# Mutating a nanobody against a clostridial cofactor biosynthesis protein

Our target was a dinitrogenase iron-molybdenum cofactor biosynthesis domain-containing protein from Clostridia.

Target sequence: MKIAISSLDCGLDSKIDPRFGRAKFIVCYDSNTTDIECIDNSKNYNAVQGAGIKTAELVVQKNCDIVISGYLGPKAFNALNNANVKCYQKDSGTIAEAISEYEAGALSESTQANAKGHW

Starting nanobody, numbered sequentially along its chain: QVQLVESGGALVQPGGSLRLSCAASGFTFSTYLARWYRQAPGKEREWVAGMLSVSDLTSYEDSVKGRFTISRDDARNTVYLQMNSLKPEDTAVYYCNVYNSRNYWGQGTQVTVSS

Here is the predicted structure of the unmutated complex.
């Protein structure tokens, strides 16, 4: 299972970036192989518009099965949902904590475009 | 400054057991991925096992599941690979890897399984 996490930096101690489309990095962790890839999202981070959907396309292109982030705009959520990528909400803490909490079943699945904590 | 030194590789008969050690120095990360890789002659290096330090989350390559166990001892700053029921196809140089934000590699230890 591949887990995509919006991140401020590339390390396991890096903090989650709660804004999915504006995260500077997307950290992809494969729970079956422990493979980890830090993907530079600076093209989307710096985009004038469409950052959310472009970041979603990147996640889909990397064959991720889930996303962990705090805030997903409607376009990003719809793109992920249409690609059968499940979204889980976490708006703080580290990348390592996000992985551990997901594996423990402690994160809530987002079932619609994020109406909480956006703006 | 970070050094990883593997030890414990040996010649052993099929069905035998070995414990590999990976001693870390200059390394004080509280959060890391510890991994073991191996490379047999003429083959690409392959992943064997991994463990995320902040939890007991472990993963194994299919051919070693049930035979190999990755573990750690934080007081000794050491990662282990317990290898049971060894087979000739387990013959390889075994490498320790640690990742936090960049990869650190050991120099490897030779394991040979032969009658």

Every structure and binding outcome here was computed, with no measurement behind it.

## 1. T31N+R35E+S59Y

In the T31N+R35E+S59Y variant, the binder's predicted hold on the target was far weaker. Originally, T31 and R35 in CDR1 hydrogen-bonded to the target's D13 and T34 backbone, respectively, and S59 in CDR2 to its S31 backbone. The variant could not be placed reliably, and we could not single out a culprit.

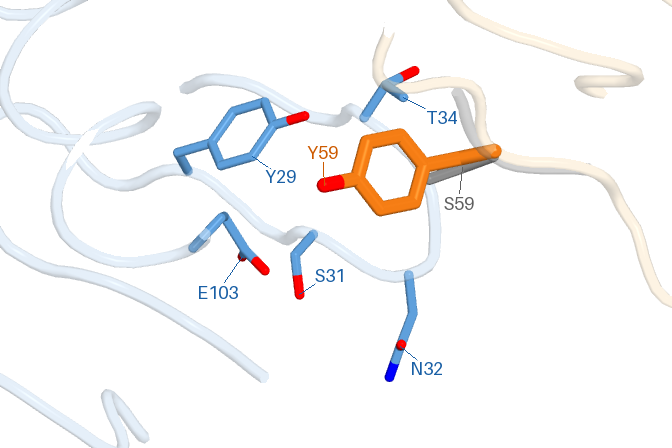
S59Y is overlaid on the earlier pose, old side chain gray and new orange, with target Y29, S31, N32, T34 and E103 blue. The close-ups each come from a single predicted structure, whose polar contacts are dashed; the description keeps to bonds found in a majority of the models.

## 2. T31L+Y32H+S55P

With T31L+Y32H+S55P, predicted binding weakened sharply. Binder Y32 and S55 had only grazed target L12 and S100, respectively. Leucine could not reproduce T31's hydrogen bond, and proline may have distorted CDR2, but no dependable structure emerged to test either idea.

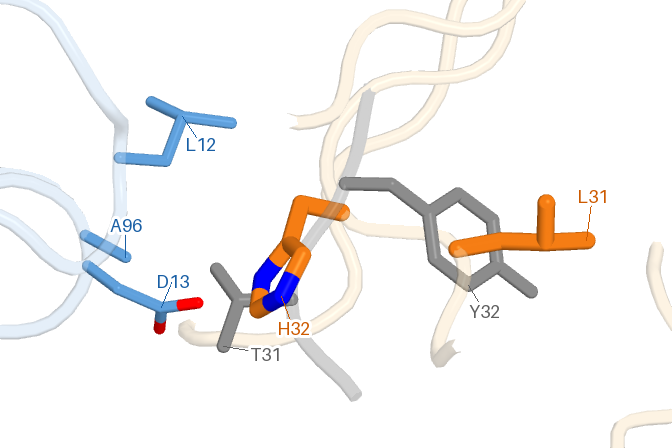
T31L+Y32H is overlaid on the earlier pose beside target L12, D13 and A96.

## 3. L33Y+R35Q+G50S

With L33Y+R35Q+G50S in place, the target was predicted to be engaged far worse than by the working design, still our starting nanobody. Binder L33 had nestled against target L12, Y29 and I36, while G50 brushed target T34. Larger residues may have crowded these spots, though the pose was uncertain and R35 had changed too.

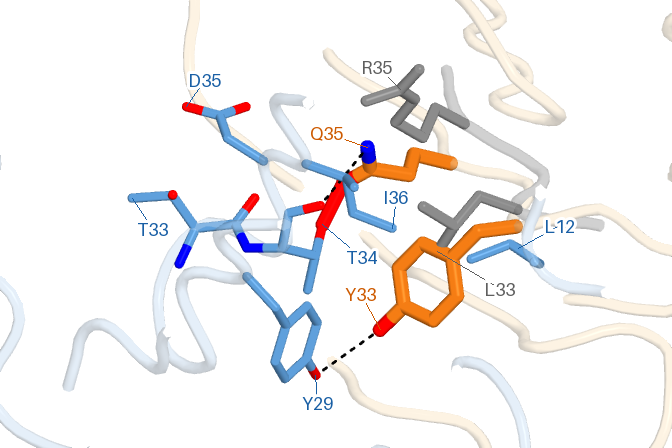
L33Y+R35Q appears with target L12, Y29, T33, T34, D35 and I36.

## 4. T31S

Were the binder to take on T31S, the prediction said, the result would be a large loss of binding. Serine kept the hydroxyl but lacked threonine's methyl group, suggesting that the fit against target L12 and D13 mattered. Without a trustworthy pose, that remained an inference.

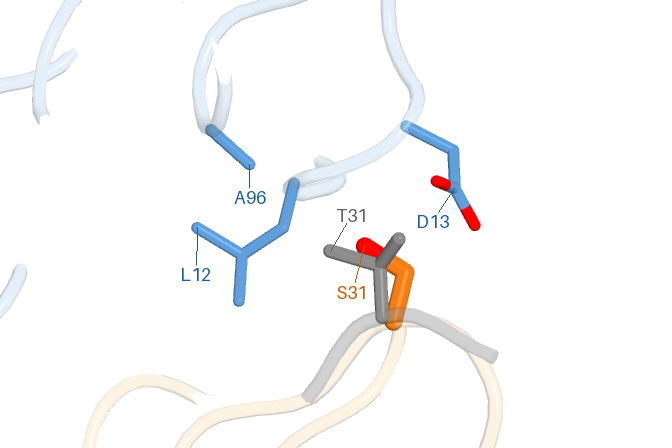
T31S is overlaid on the earlier pose near target L12, D13 and A96.

## 5. R35S

The R35S variant's computed binding greatly underperformed the working design's. Arginine had lain against target T34 and hydrogen-bonded to its backbone. Serine was probably too short for either job, although the model settled on no clear arrangement.

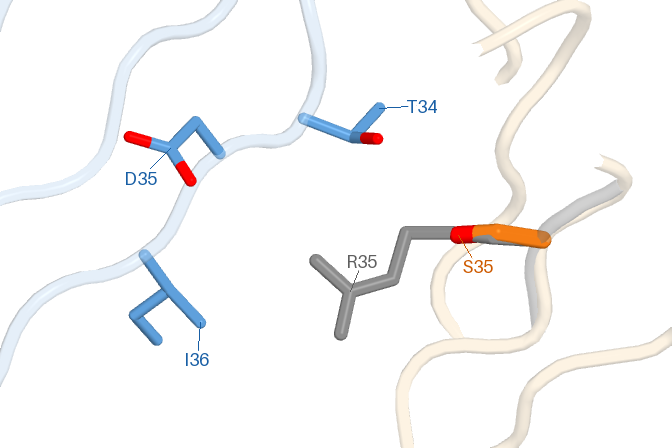
R35S is overlaid on the earlier pose near target T34, D35 and I36.

## 6. Y99K

Y99K rendered the binder less potent in predicted binding. This CDR3 tyrosine had contacted target L12 and I36 and hydrogen-bonded to the C10 backbone. Lysine kept I36, bonded to its backbone and formed a salt bridge with target D35, but gave up C10 and L12. Binder N100 also lost its backbone bond to L12. The new contacts apparently could not repay the losses along that target loop.

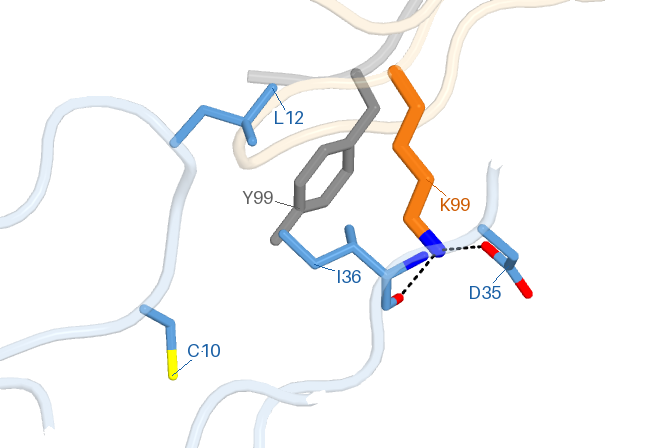
Y99K appears with target C10, L12, D35 and I36.

## 7. V54P

In the V54P variant, the binder's modelled hold was much weaker. Valine had only skimmed target A96 and S100, so its contacts explained little, and the new pose was unreliable. Perhaps proline's constrained backbone did not suit CDR2.

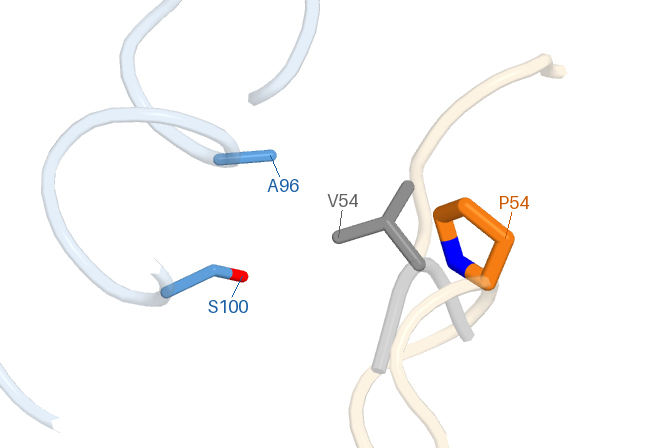
V54P is overlaid on the earlier pose near target A96 and S100.

## 8. G50S+L57Y+Y99S

With G50S+L57Y+Y99S, computed binding fell steeply. Binder L57 had rested against target E103. Extra bulk in CDR2 or the missing ring at position 99 could have been responsible, but no convincing complex emerged. We still had the starting nanobody as our working design.

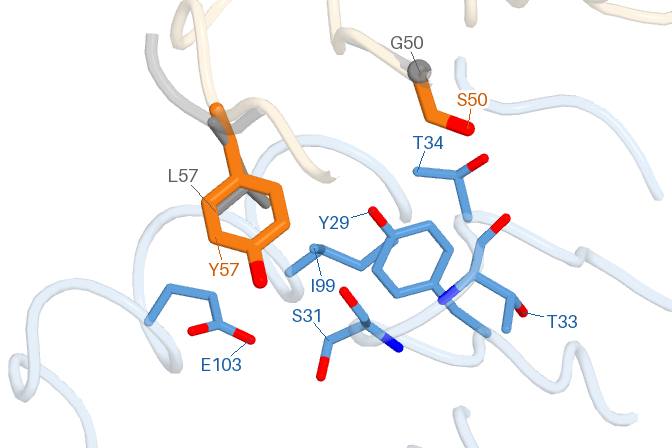
L57Y+G50S is overlaid on the earlier pose with target Y29, S31, T33, T34, I99 and E103.

## 9. S101R

With S101R in place, the target was predicted to be engaged better than by the working design. This CDR3 serine had hardly reached target G11. Arginine lay against it and formed salt bridges with target D9 and D13. Matching that acidic loop plausibly outweighed losing binder T31's bond to D13 and L33's contact with target L12. S101R was carried forward.

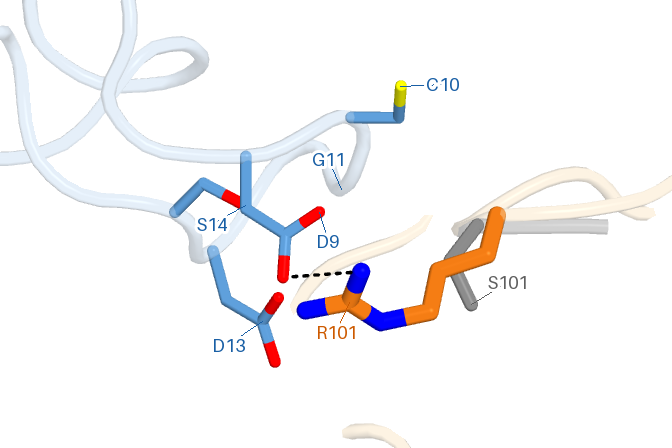
S101R appears with target D9, C10, G11, D13 and S14.

## 10. N100H

When the binder took on N100H, the result was a predicted loss of binding. Asparagine's hydrogen bond to the target's L12 backbone gave way to histidine leaning on D13, and binder V54 lost contact with target A96. In this setting, that seemed a poor trade.

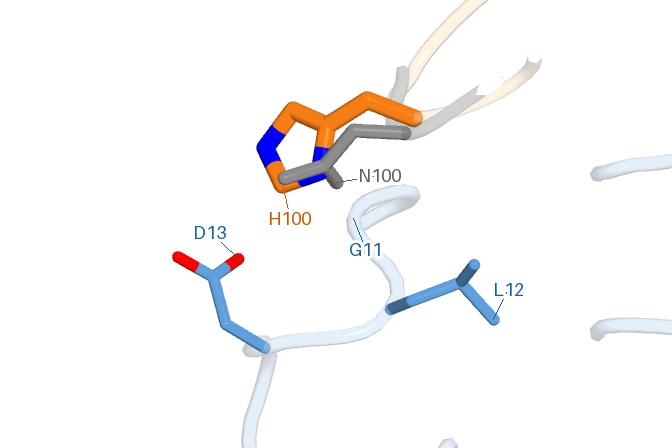
N100H appears with target G11, L12 and D13.

## 11. G50S

The G50S variant's modelled binding underperformed the working design's. Serine gained a hydrogen bond to target T34, but the neighbors paid for it. Binder R35 stopped resting against T34, framework W47 lost its bond to T34, and S59 lost its bond to target S31. Glycine probably left room for those interactions.

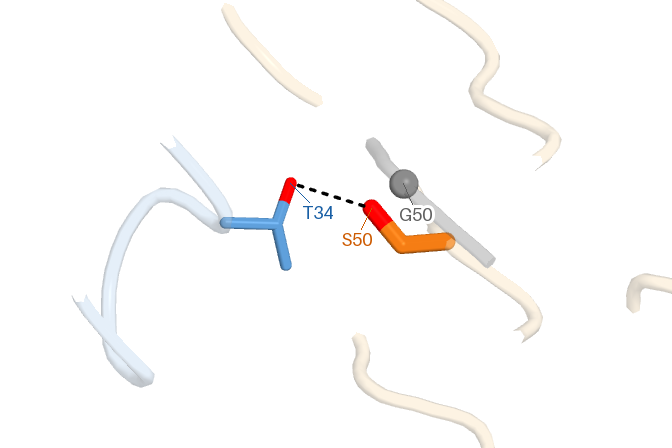
G50S appears with target T34.

## 12. Y99F

Y99F rendered the binder neither more nor less potent in predicted binding. Both rings lay against target L12 and I36. Tyrosine was not bonding to target C10 in this working design, so its hydroxyl seemed dispensable here. Y99 stayed.

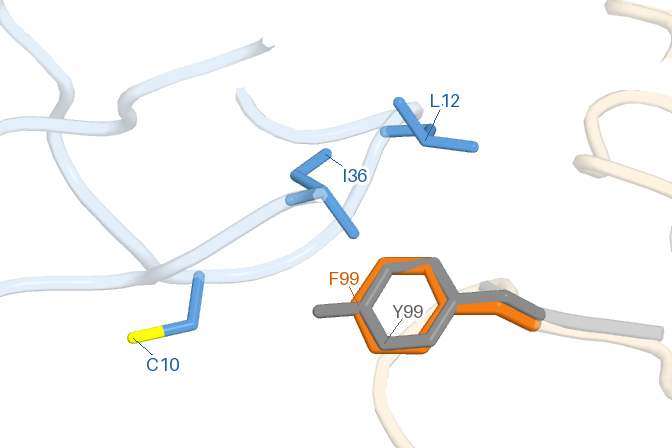
Y99F appears with target C10, L12 and I36.

## 13. S59K

In the S59K variant, the binder's predicted hold was stronger. Lysine preserved the bond to the target's S31 backbone, lay along S31 and T34, and reached helical E103 to form a salt bridge. Length and charge probably both helped. Elsewhere, binder Y37 gained a hydrogen bond to target D35, and binder L52 shifted from target I99 to A96. S59K joined S101R in the working design.

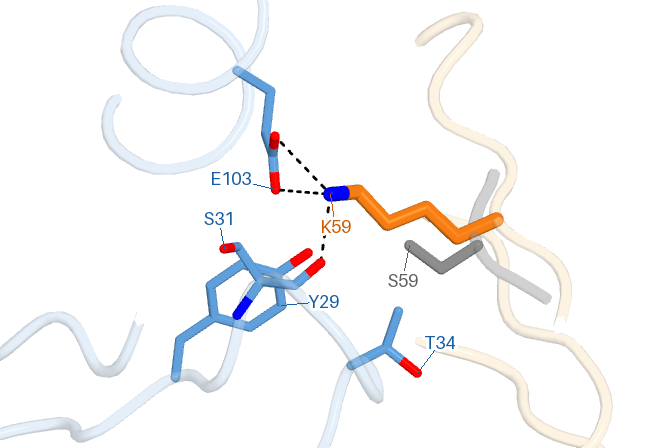
S59K appears with target Y29, S31, T34 and E103.

## 14. L52T

With L52T, expected binding weakened greatly. Leucine had reached from CDR2 to A96 on the target's helix, whereas threonine merely grazed target Y29. Binder N103 also lost its hydrogen bond to the target's I36 backbone. The site appeared to need leucine's hydrophobic reach.

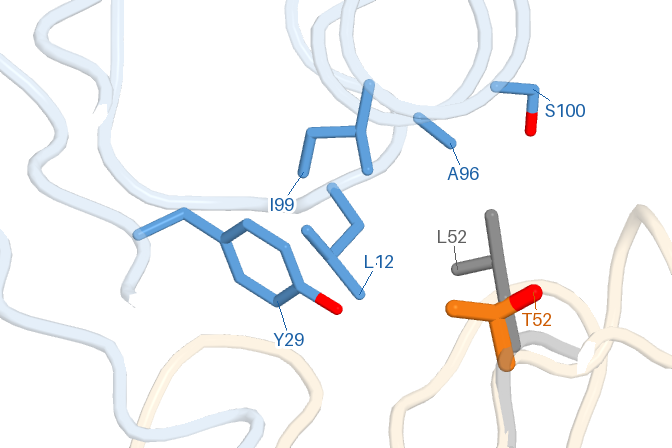
L52T appears with target L12, Y29, A96, I99 and S100.

## 15. L57S+N100H+R101Q

With L57S+N100H+R101Q in place, modelled engagement of the target was better than the working design's. S57 hydrogen-bonded to target E103, where leucine had only rested. N100 had by now no stable contact, whereas H100 paired backbones with target L12 and leaned on D13. Q101 kept target G11 but surrendered C10 and the D9 salt bridge. Meanwhile, binder T31 regained its bond to D13, and L52 and V54 returned to target I99 and A96.

N100H alone had been unfavorable earlier, so either its context mattered or its companions compensated. None could take sole credit, and all three were carried forward.

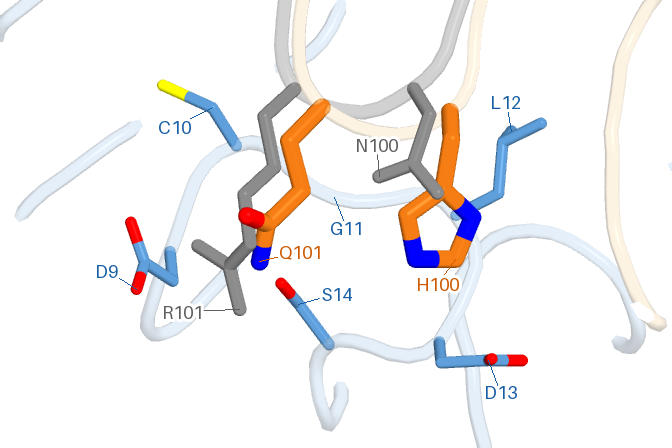
R101Q+N100H appears with target D9, C10, G11, L12, D13 and S14.

## 16. Y99V

The Y99V variant's computed binding underperformed the new working design's. Tyrosine had covered target L12 and I36 and was again bonded to the C10 backbone. Valine scarcely reached that hydrophobic pair, while binder T31 lost its bond to target D13 and Q101 left target G11. Hydrophobicity without the ring's size was apparently insufficient.

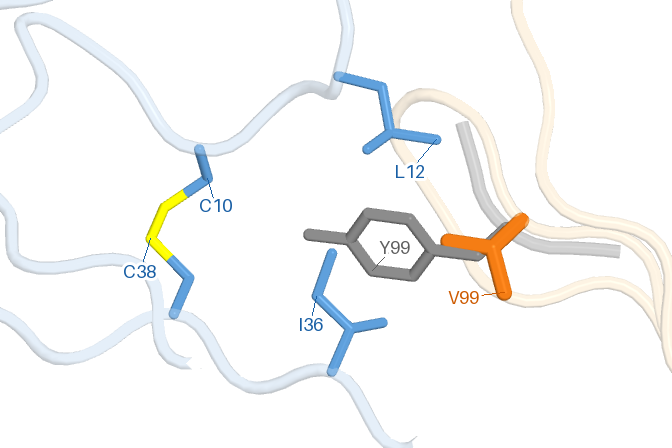
Y99V appears with target C10, L12, I36 and C38.

## 17. Y32R

The Y32R variant's predicted binding fell far short of the working design's. Tyrosine had only brushed target L12, and arginine did little more with L12 and D13. Next door, however, binder T31 lost its packing against both and its hydrogen bond to D13. The damage was probably indirect, through a shift in CDR1.

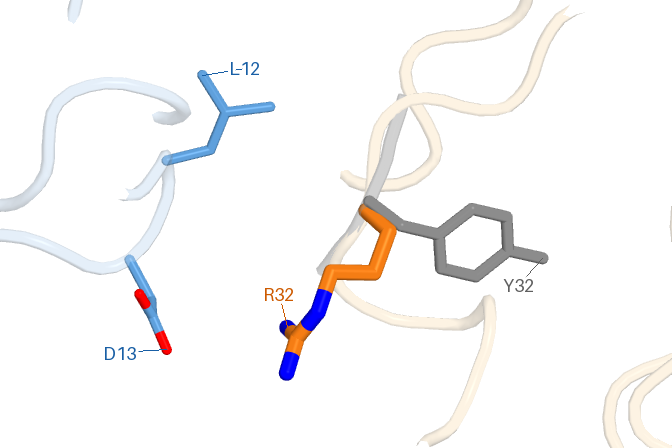
Y32R appears with target L12 and D13.

## The design and its lessons

The best design carried L57S+S59K+N100H+S101Q relative to the start. Its interface was modelled with confidence, and its predicted binding was far better than the starting nanobody's.

Final sequence: QVQLVESGGALVQPGGSLRLSCAASGFTFSTYLARWYRQAPGKEREWVAGMLSVSDSTKYEDSVKGRFTISRDDARNTVYLQMNSLKPEDTAVYYCNVYHQRNYWGQGTQVTVSS

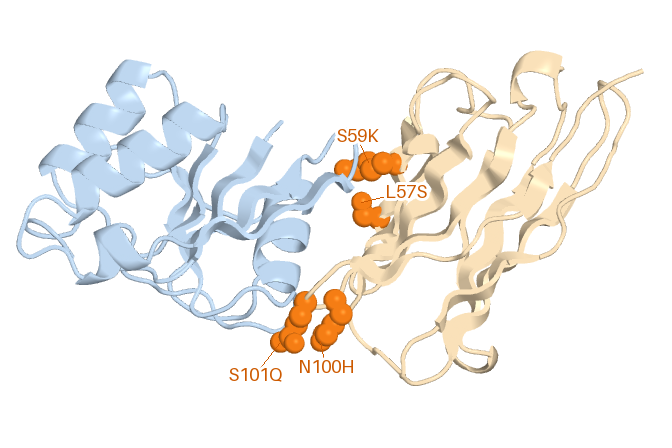
The final complex shows the target pale blue, the binder pale orange and the mutated side chains as orange spheres.

So what did this target want? Around its L12, D13 and I36, the predictions favored threonine at binder position 31 and an aromatic ring at 99. Along the target's T34 strand and adjoining loop, binder L33, R35 and W47 carried the contacts, with glycine preferred at 50, although L33 was never mutated alone and W47 never at all. Against the target's helix, the predictions favored hydrophobic leucine at 52 and a long, positive lysine at 59. Arginine at 101 suited the acidic loop, but the polar combination of S57, H100 and Q101 did better as a set.

The predictions argued against shortening binder residues 31, 35, 52 or 99, crowding 50, or placing proline at 54, arginine at 32 or lysine at 99. Above all, they favored new polar contacts that left the binder's grip on the target's L12 loop and T34 strand largely intact.